Interviewer: What is the target?

Designer: An Hpt domain-containing protein from Propionivibrio, possibly just one domain of it. The site is a largely helical surface with a neighbouring loop. Structures and outcomes here are predictions and may not reflect real binding.

Interviewer: The target sequence is MNAVENARMTNPESRTEQPEGVFAIRNVRAQEALARFAGDRERYAHWLFDFTTHGPAAASQIRQAIANGSHEAAVNLTHALKGRTGMLGMTELHSIALSLEMTLKNGEPAVFWLDELERTAGEMSREILSVLGKDDT

The starting nanobody, numbered sequentially rather than by an antibody scheme, is QVQLQESGGGLVQPGGSLRLSCAASGFTFSINSMRWYRQAPGEEREFVAFIDWDGGYTNYADSVKGRFTISRDNGKNTLYLQMNSLKPEDTAVYFCVALGGSEGASWGQGTQVTVSS

The two are predicted to dock like this:
């Protein structure tokens, strides 16, 4: 198993040692995104796995900013999430984030796109975990 | 140019079944996730069901789990919603929705479902 040669990591079956798994994740255009990571599957997988915490957290932060009346913060957080999802090849999440960003900038009610963002970020996180493996926690 | 046309709605007694269809054109259906939403009079639109592009993953609102089934036929560019064990609370206009385009979301015109004795 090719992952064995990276045993110096704290876990030889770590999430970064399953590079072909990135192509099995549903709703991710991994081939296109991987080019942005110079073809480094381990690095790409690392950032996909980081999304399992950061993605849902960002969606929650956007909801909080909207609830607090912090319009500029909500727009900036949404814009950043749009960029990250685009970089990672999460095209559906990217489209949802784009729509939410435009909705916020237009001063329109955001609840529809915010609910879709949270649902889809959670689904993406569960999909990544199921394909690339889980933390021991 | 995206066009989504729902059909199959109607009047049905509680406990009955209906099958909704959504004919899609103007985009590449087979690479787009699809959703059903519904809207009752005076209420906001409510998520009903999600299906990914190849049908390998589905998800449902808690209120319809076990009663509704979303499916798709990429060969016919058609999305379906099988609704069983219908309740008066399911009365709404049902919309199919395509996400993932540059315009965000594309909505159909809706089809009325009425569950009444």
């Amino acid at each position: 198993m090719n992952a064995v040669e990276n045993a110096r990591m704290t876990n030889p079956e770590s999430r970064t040692e399953q590079p072909e798994g990135v192509f099995a994740i549903r709703n991710v255009r991994a081939q296109e995104a991987l080019a942005r990571f110079a073809g480094d599957r381990e690095r790409y997988a690392h950032w996909l796995f980081d999304f399992t915490t950061h993605g849902p957290a960002a969606a929650s932060q956007i909801r909080q900013a909207i609830a607090n009346g912090s319009h500029e913060a909500a727009v900036n957080l949404t814009h950043a999430l749009k960029g990250r999802t685009g970089m990672l090849g999460m095209t559906e999440l990217h489209s949802i984030a784009l729509s939410l960003e435009m909705t916020l900038k237009n001063g329109e009610p955001a609840v529809f796109w915010l609910d879709e963002l949270e649902r889809t970020a959670g689904e993406m996180s569960r999909e990544i975990l199921s394909v690339l493996g889980k933390d021991d926690t | 140019q995206v066009q989504l046309q729902e059909s199959g709605g109607g009047l049905v007694q509680p406990g009955g079944s209906l099958r909704l269809s959504c004919a899609a054109s103007g985009f590449t259906f087979s690479i787009n996730s699809m959703r059903w939403y519904r809207q009752a009079p005076g209420e906001e639109r409510e998520f009903v069901a999600f299906i990914d592009w190849d049908g390998g993953y589905t998800n449902y609102a808690d209120s319809v789990k076990g009663r509704f089934t979303i499916s798709r036929d990429n060969g016919k560019n058609t999305l379906y919603l099988q609704m069983n064990s219908l309740k008066p609370e399911d009365t709404a206009v049902y919309f199919c929705v395509a996400l993932g385009g540059s315009e965000g979301a594309s909505w159909g015109q809706g089809t009325q479902v009425t569950v009444s004795s």

What about F50L/G104E? Binder Phe50 in CDR2 grazes target Glu92 and Glu123, while Gly104 in CDR3 grazes Ser99 and Trp113. Harmful or helpful?

Designer: Harmful, the prediction suggests. The variant has no reliable pose, and either substitution could be responsible. The starting design remains the reference, the best so far.

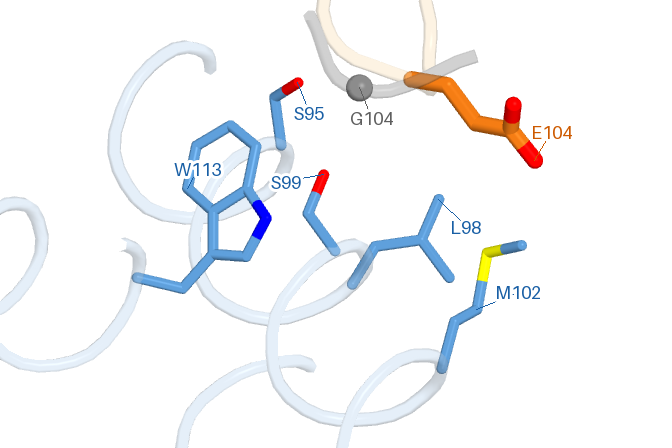
G104E is shown by target Ser95, Leu98, Ser99, Met102 and Trp113, with the old side chain gray, the new one orange and the target blue. Here and below, any dashes link polar atoms that lie close in one sampled model; the description keeps to bonds found in a majority of the models.

Interviewer: Binder Asp52 in CDR2 forms a salt bridge with target Arg26, and Gly100 in CDR3 brushes Ser95. Does D52E/G100I tend to improve or spoil binding?

Designer: It tends to spoil predicted binding, leaving the placement uncertain. Glutamate keeps the charge but may overreach, or isoleucine may crowd the CDR3 loop.

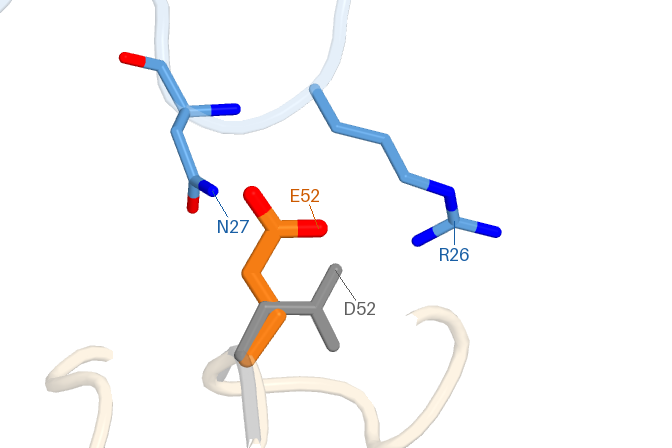
D52E is shown by target Arg26 and Asn27, with the variant laid onto the earlier pose.

Interviewer: Binder Arg35 in CDR1 makes salt bridges with target Glu92 and Glu116, packs against Glu116 and hydrogen-bonds to Thr120. How does R35Y affect the favourability of binding?

Designer: It is predicted to go down, and no dependable pose emerges. Those glutamates probably need a positive partner, which tyrosine cannot supply.

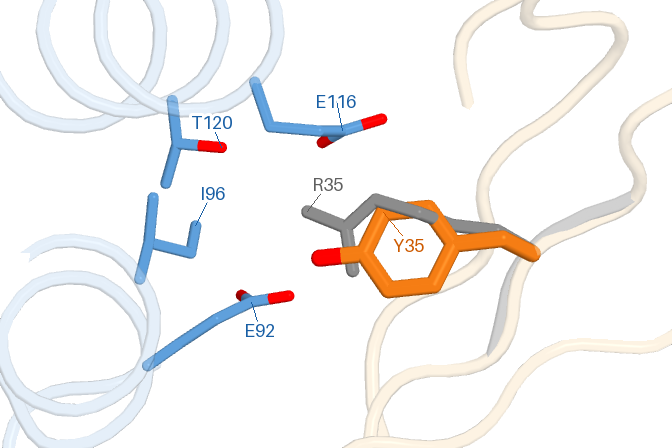
R35Y is shown by target Glu92, Ile96, Glu116 and Thr120, with the variant laid onto the earlier pose.

Interviewer: G100S changes only the binder glycine skimming target Ser95. Keep or toss?

Designer: Toss; modelled binding worsens and the pose is uncertain. With isoleucine also in a losing variant, this position may need glycine's flexibility or small size.

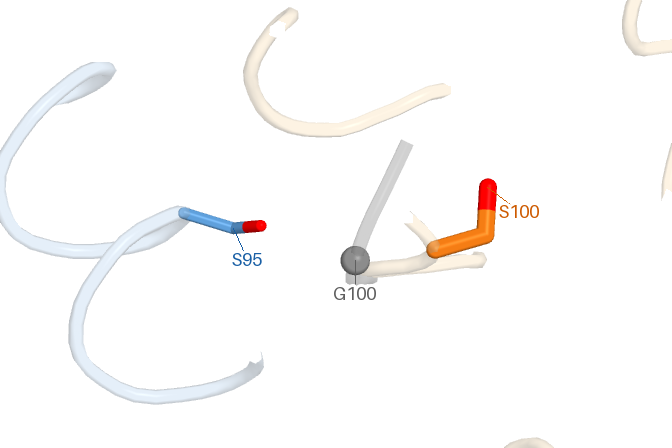
G100S is shown by target Ser95.

Interviewer: Is the interaction likely to be reinforced by F50Y/G56E? Binder Phe50 lightly meets target Glu92 and Glu123, and Gly56 in CDR2 grazes Arg26.

Designer: No, it is predicted to be undermined. With no trustworthy placement, I cannot separate the added hydroxyl's effect from the added charge's.

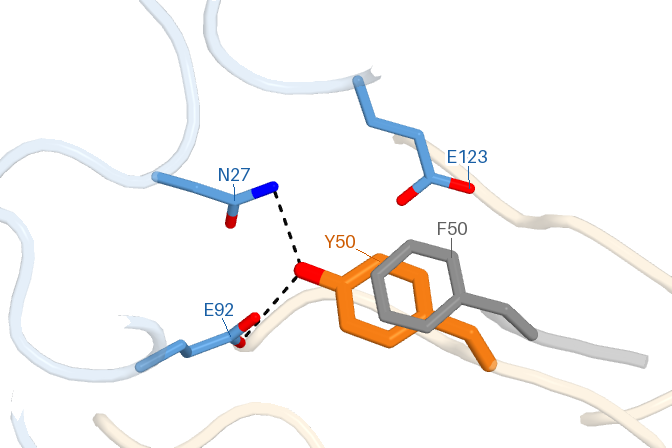
F50Y is shown by target Asn27, Glu92 and Glu123.

Interviewer: Can I order R35I/Y57W without worrying about losing binding? Binder Arg35 pairs with target Glu92 and Glu116, and Tyr57 in CDR2 rests against Glu123.

Designer: No, predicted binding drops, without a settled pose. Losing arginine's charge is a plausible cause, as with R35Y, though tryptophan may contribute. We still hold the starting design.

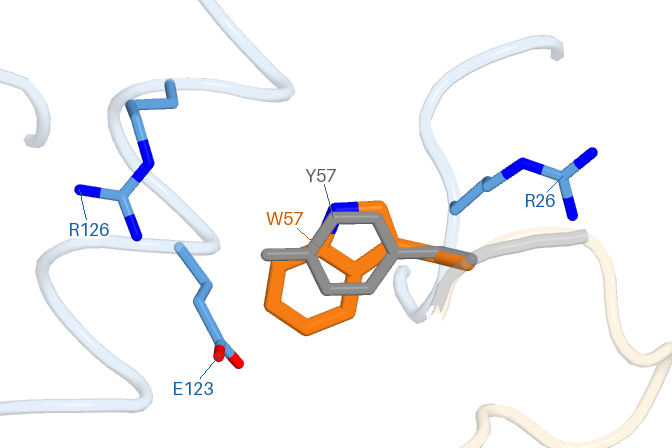
Y57W is shown by target Arg26, Glu123 and Arg126, with the variant laid onto the earlier pose.

Interviewer: Binder Ser33 in CDR1 hydrogen-bonds to target Glu92, and Tyr57 leans on Glu123. Is S33N/Y57S harmful or helpful?

Designer: Helpful, according to the prediction, so it becomes the reference. Asn33 hydrogen-bonds to target Asn27 and Glu92 and packs against the latter, while Ser57 has no lasting contact. The pose shifts: framework Arg45 and Trp107 gain packing on target Phe112 and Trp113 respectively, and Arg35 loses its Glu116 packing and Thr120 hydrogen bond. Asparagine's reach or the removal of tyrosine's bulk could explain the gain.

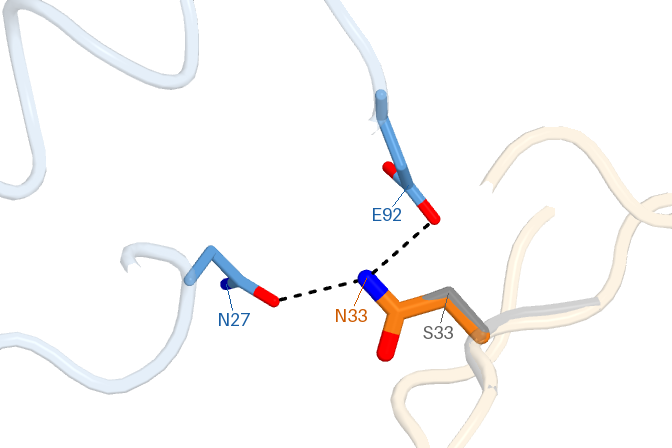
S33N is shown by target Asn27 and Glu92, with the old binder laid onto the new pose.

Interviewer: Does G56I tend to improve or spoil binding? That binder glycine only brushes target Arg26.

Designer: It tends to spoil it in the prediction. Isoleucine also only brushes Arg26, so contacts don't explain the loss. Perhaps the CDR2 turn prefers glycine.

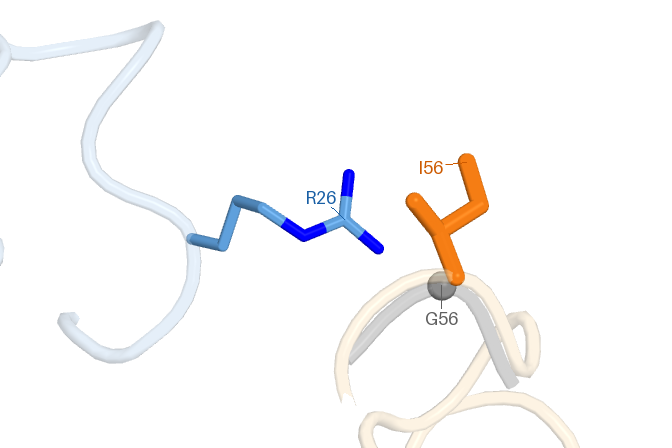
G56I is shown by target Arg26.

Interviewer: Binder Asn59 in CDR2 hydrogen-bonds to target Glu123. How does N59H affect the favourability of binding?

Designer: It is predicted to stay about the same. Histidine merely grazes Glu123, suggesting that this hydrogen bond is dispensable. The reference keeps Asn59.

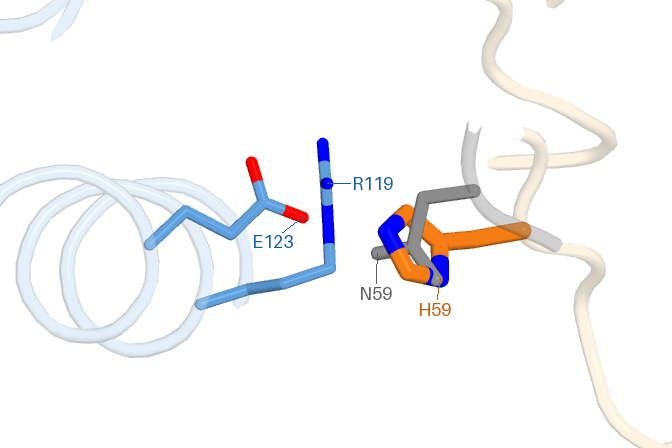
N59H is shown by target Arg119 and Glu123.

Interviewer: I31N replaces a binder CDR1 isoleucine lying against target Ala7. Keep or toss?

Designer: Keep; computed binding improves, and this is the new reference. Asn31 makes no persistent target contact, so the contacts leave the gain unexplained. A polar residue may simply suit an exposed position.

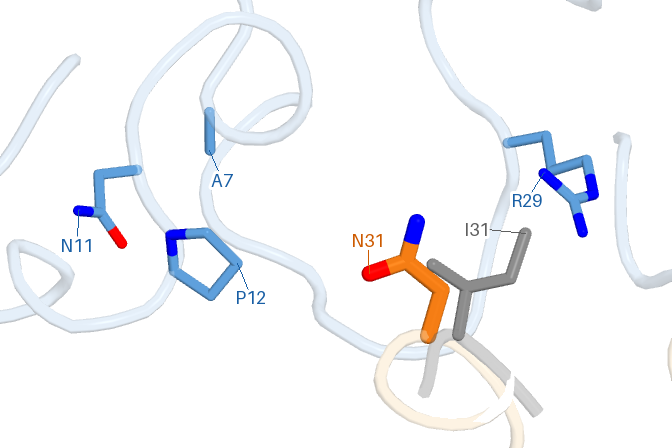
I31N is shown by target Ala7, Asn11, Pro12 and Arg29.

Interviewer: Binder Asp52 has its salt bridge to target Arg26, and Trp53 packs against that same arginine. Is D52N/W53R likely to reinforce the interaction?

Designer: No, the prediction has it undermined. Asn52 hardly reaches Arg26 and Arg53 finds no stable partner, although binder Ala105 gains a backbone hydrogen bond to Ser95. Removing both a negative charge and an aromatic surface, while adding a positive charge, probably suits Arg26 poorly.

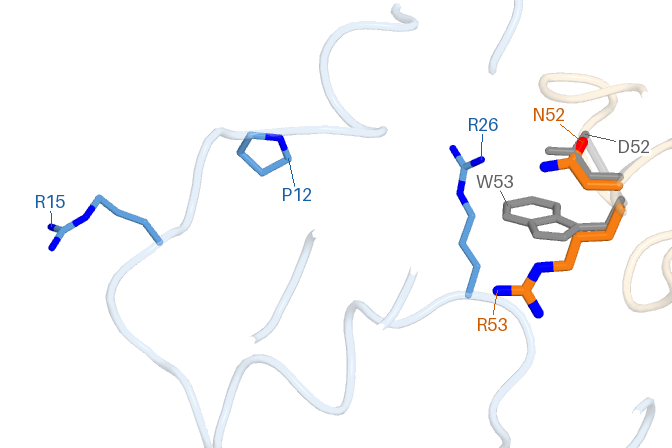
D52N/W53R is shown by target Pro12, Arg15 and Arg26.

Interviewer: Can I order D52E/L99F without risking binding? Binder Asp52 pairs with target Arg26, while Leu99 in CDR3 packs against Glu92 and Ile96 and makes a backbone hydrogen bond to Ser95.

Designer: No, expected binding drops sharply, and the pose becomes unreliable. Phenylalanine may be too bulky, but D52E appears in an earlier losing variant too, so the cause is unclear.

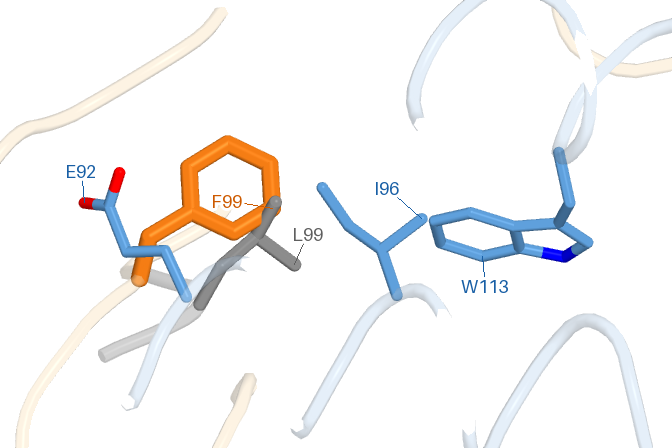
L99F is shown by target Glu92, Ile96 and Trp113, with the variant laid onto the earlier pose.

Interviewer: Is R35G/L99W harmful or helpful? Binder Arg35 bridges target Glu92 and Glu116, and Leu99 contacts Glu92, Ser95 and Ile96.

Designer: Very harmful, the prediction indicates, with no convincing pose. Glycine cannot pair with the acids, and tryptophan may crowd the helix. Either or both could matter.

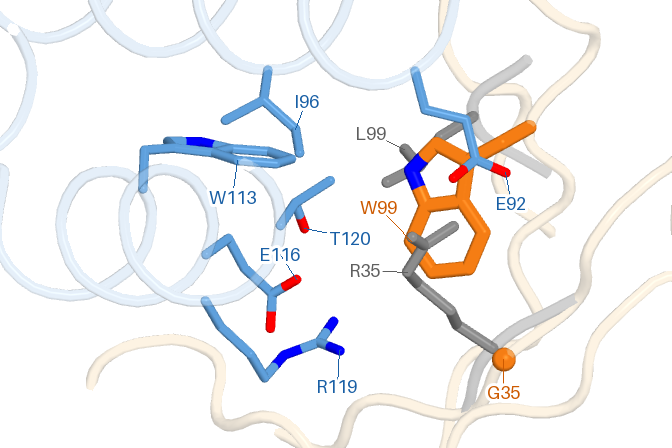
R35G/L99W is shown by target Glu92, Ile96, Trp113, Glu116, Arg119 and Thr120, with the variant laid onto the earlier pose.

Interviewer: Binder Gly101 and Gly104 in CDR3 both skim target Ser95. Does G101R/G104P tend to improve or spoil binding?

Designer: It improves predicted binding greatly and becomes the reference. Arg101 forms a salt bridge with target Glu32 and a backbone hydrogen bond to His94, despite sitting near positively charged Arg29. Pro104 packs against Leu98 and Met102. As the pose shifts, binder Asn33 trades its Asn27 and Glu92 contacts for a hydrogen bond to Thr91, and Phe50 settles against Asn27 and Glu92. Charge pairing, nonpolar packing and a stiffer loop may all help; neither substitution is isolated.

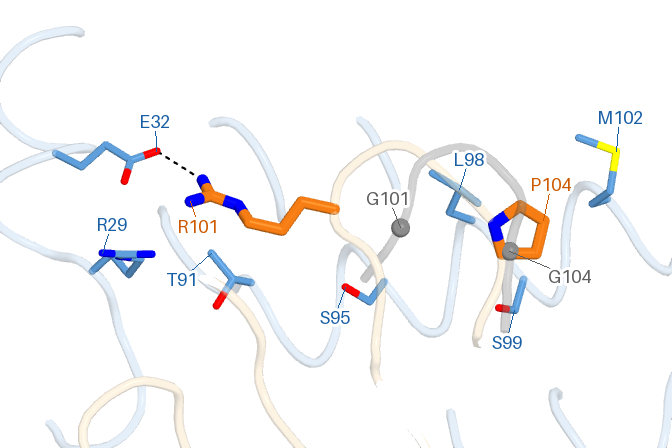
G101R/G104P is shown by target Arg29, Glu32, Ser95, Leu98 and Met102, with the old binder laid onto the new pose.

Interviewer: Binder Ser57 now rests against target Asn27. How does S57R affect the favourability of binding?

Designer: It is predicted to fall steeply. Arg57 packs against target Arg26, and binder Leu99 regains packing on Glu92. However, Asn33 loses its hydrogen bond to Thr91, Trp53 its packing on Val28, and Leu99 its backbone bond to Ser95. A long positive side chain beside Arg26 may unsettle the wider interface, so Ser57 stays.

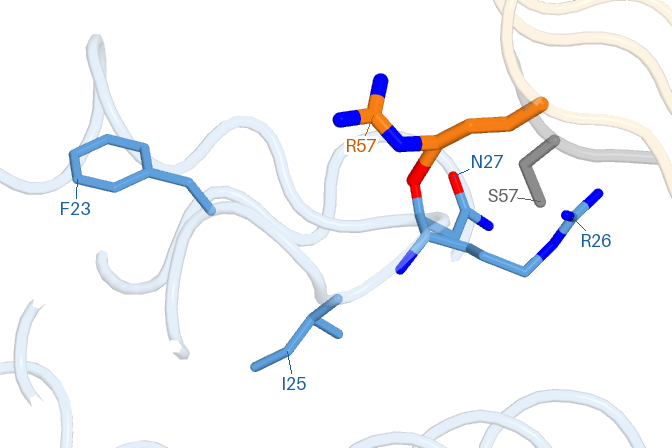
S57R is shown by target Phe23, Ile25, Arg26 and Asn27.

Interviewer: Which design is best overall?

Designer: The one carrying I31N/S33N/Y57S/G101R/G104P, predicted to be far better than the start, with a confidently modelled interface. Its sequence is QVQLQESGGGLVQPGGSLRLSCAASGFTFSNNNMRWYRQAPGEEREFVAFIDWDGGSTNYADSVKGRFTISRDNGKNTLYLQMNSLKPEDTAVYFCVALGRSEPASWGQGTQVTVSS

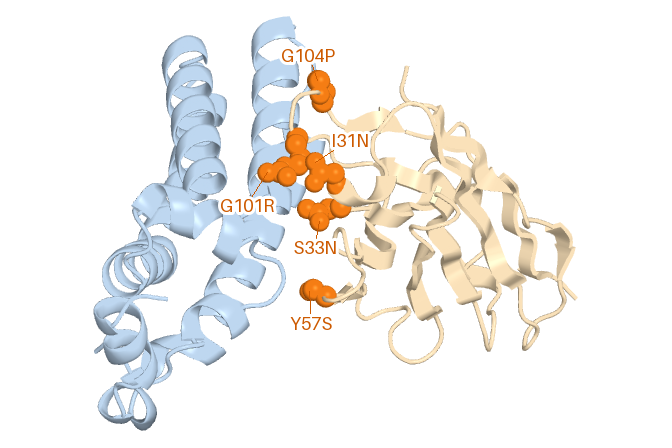
The whole final complex is shown with the target pale blue, the binder pale orange and side chains differing from the start as orange spheres.

Interviewer: What does this target want from a binder?

Designer: The predictions favor positive charges facing its acids: binder Arg35 at Glu92 and Glu116, and Arg101 at Glu32. They favor nonpolar packing from Pro104 on target Leu98 and Met102, and from framework Tyr37 and Trp107 around Phe112 and Trp113. Aromatic Phe50 and Trp53 cover the target loop between Asn27 and Arg29, polar Asn33 meets Thr91, and the CDR3 backbone hydrogen-bonds along the helix bearing Ser95.

On the binder, they also favor glycine at 56 and 100, a small residue at 57 and a polar one at 31, while 59 tolerates histidine. Avoid removing Arg35 or adding positive charge beside target Arg26. Aromatics at 99 and changes to Asp52 also look risky, though both appear only alongside other substitutions.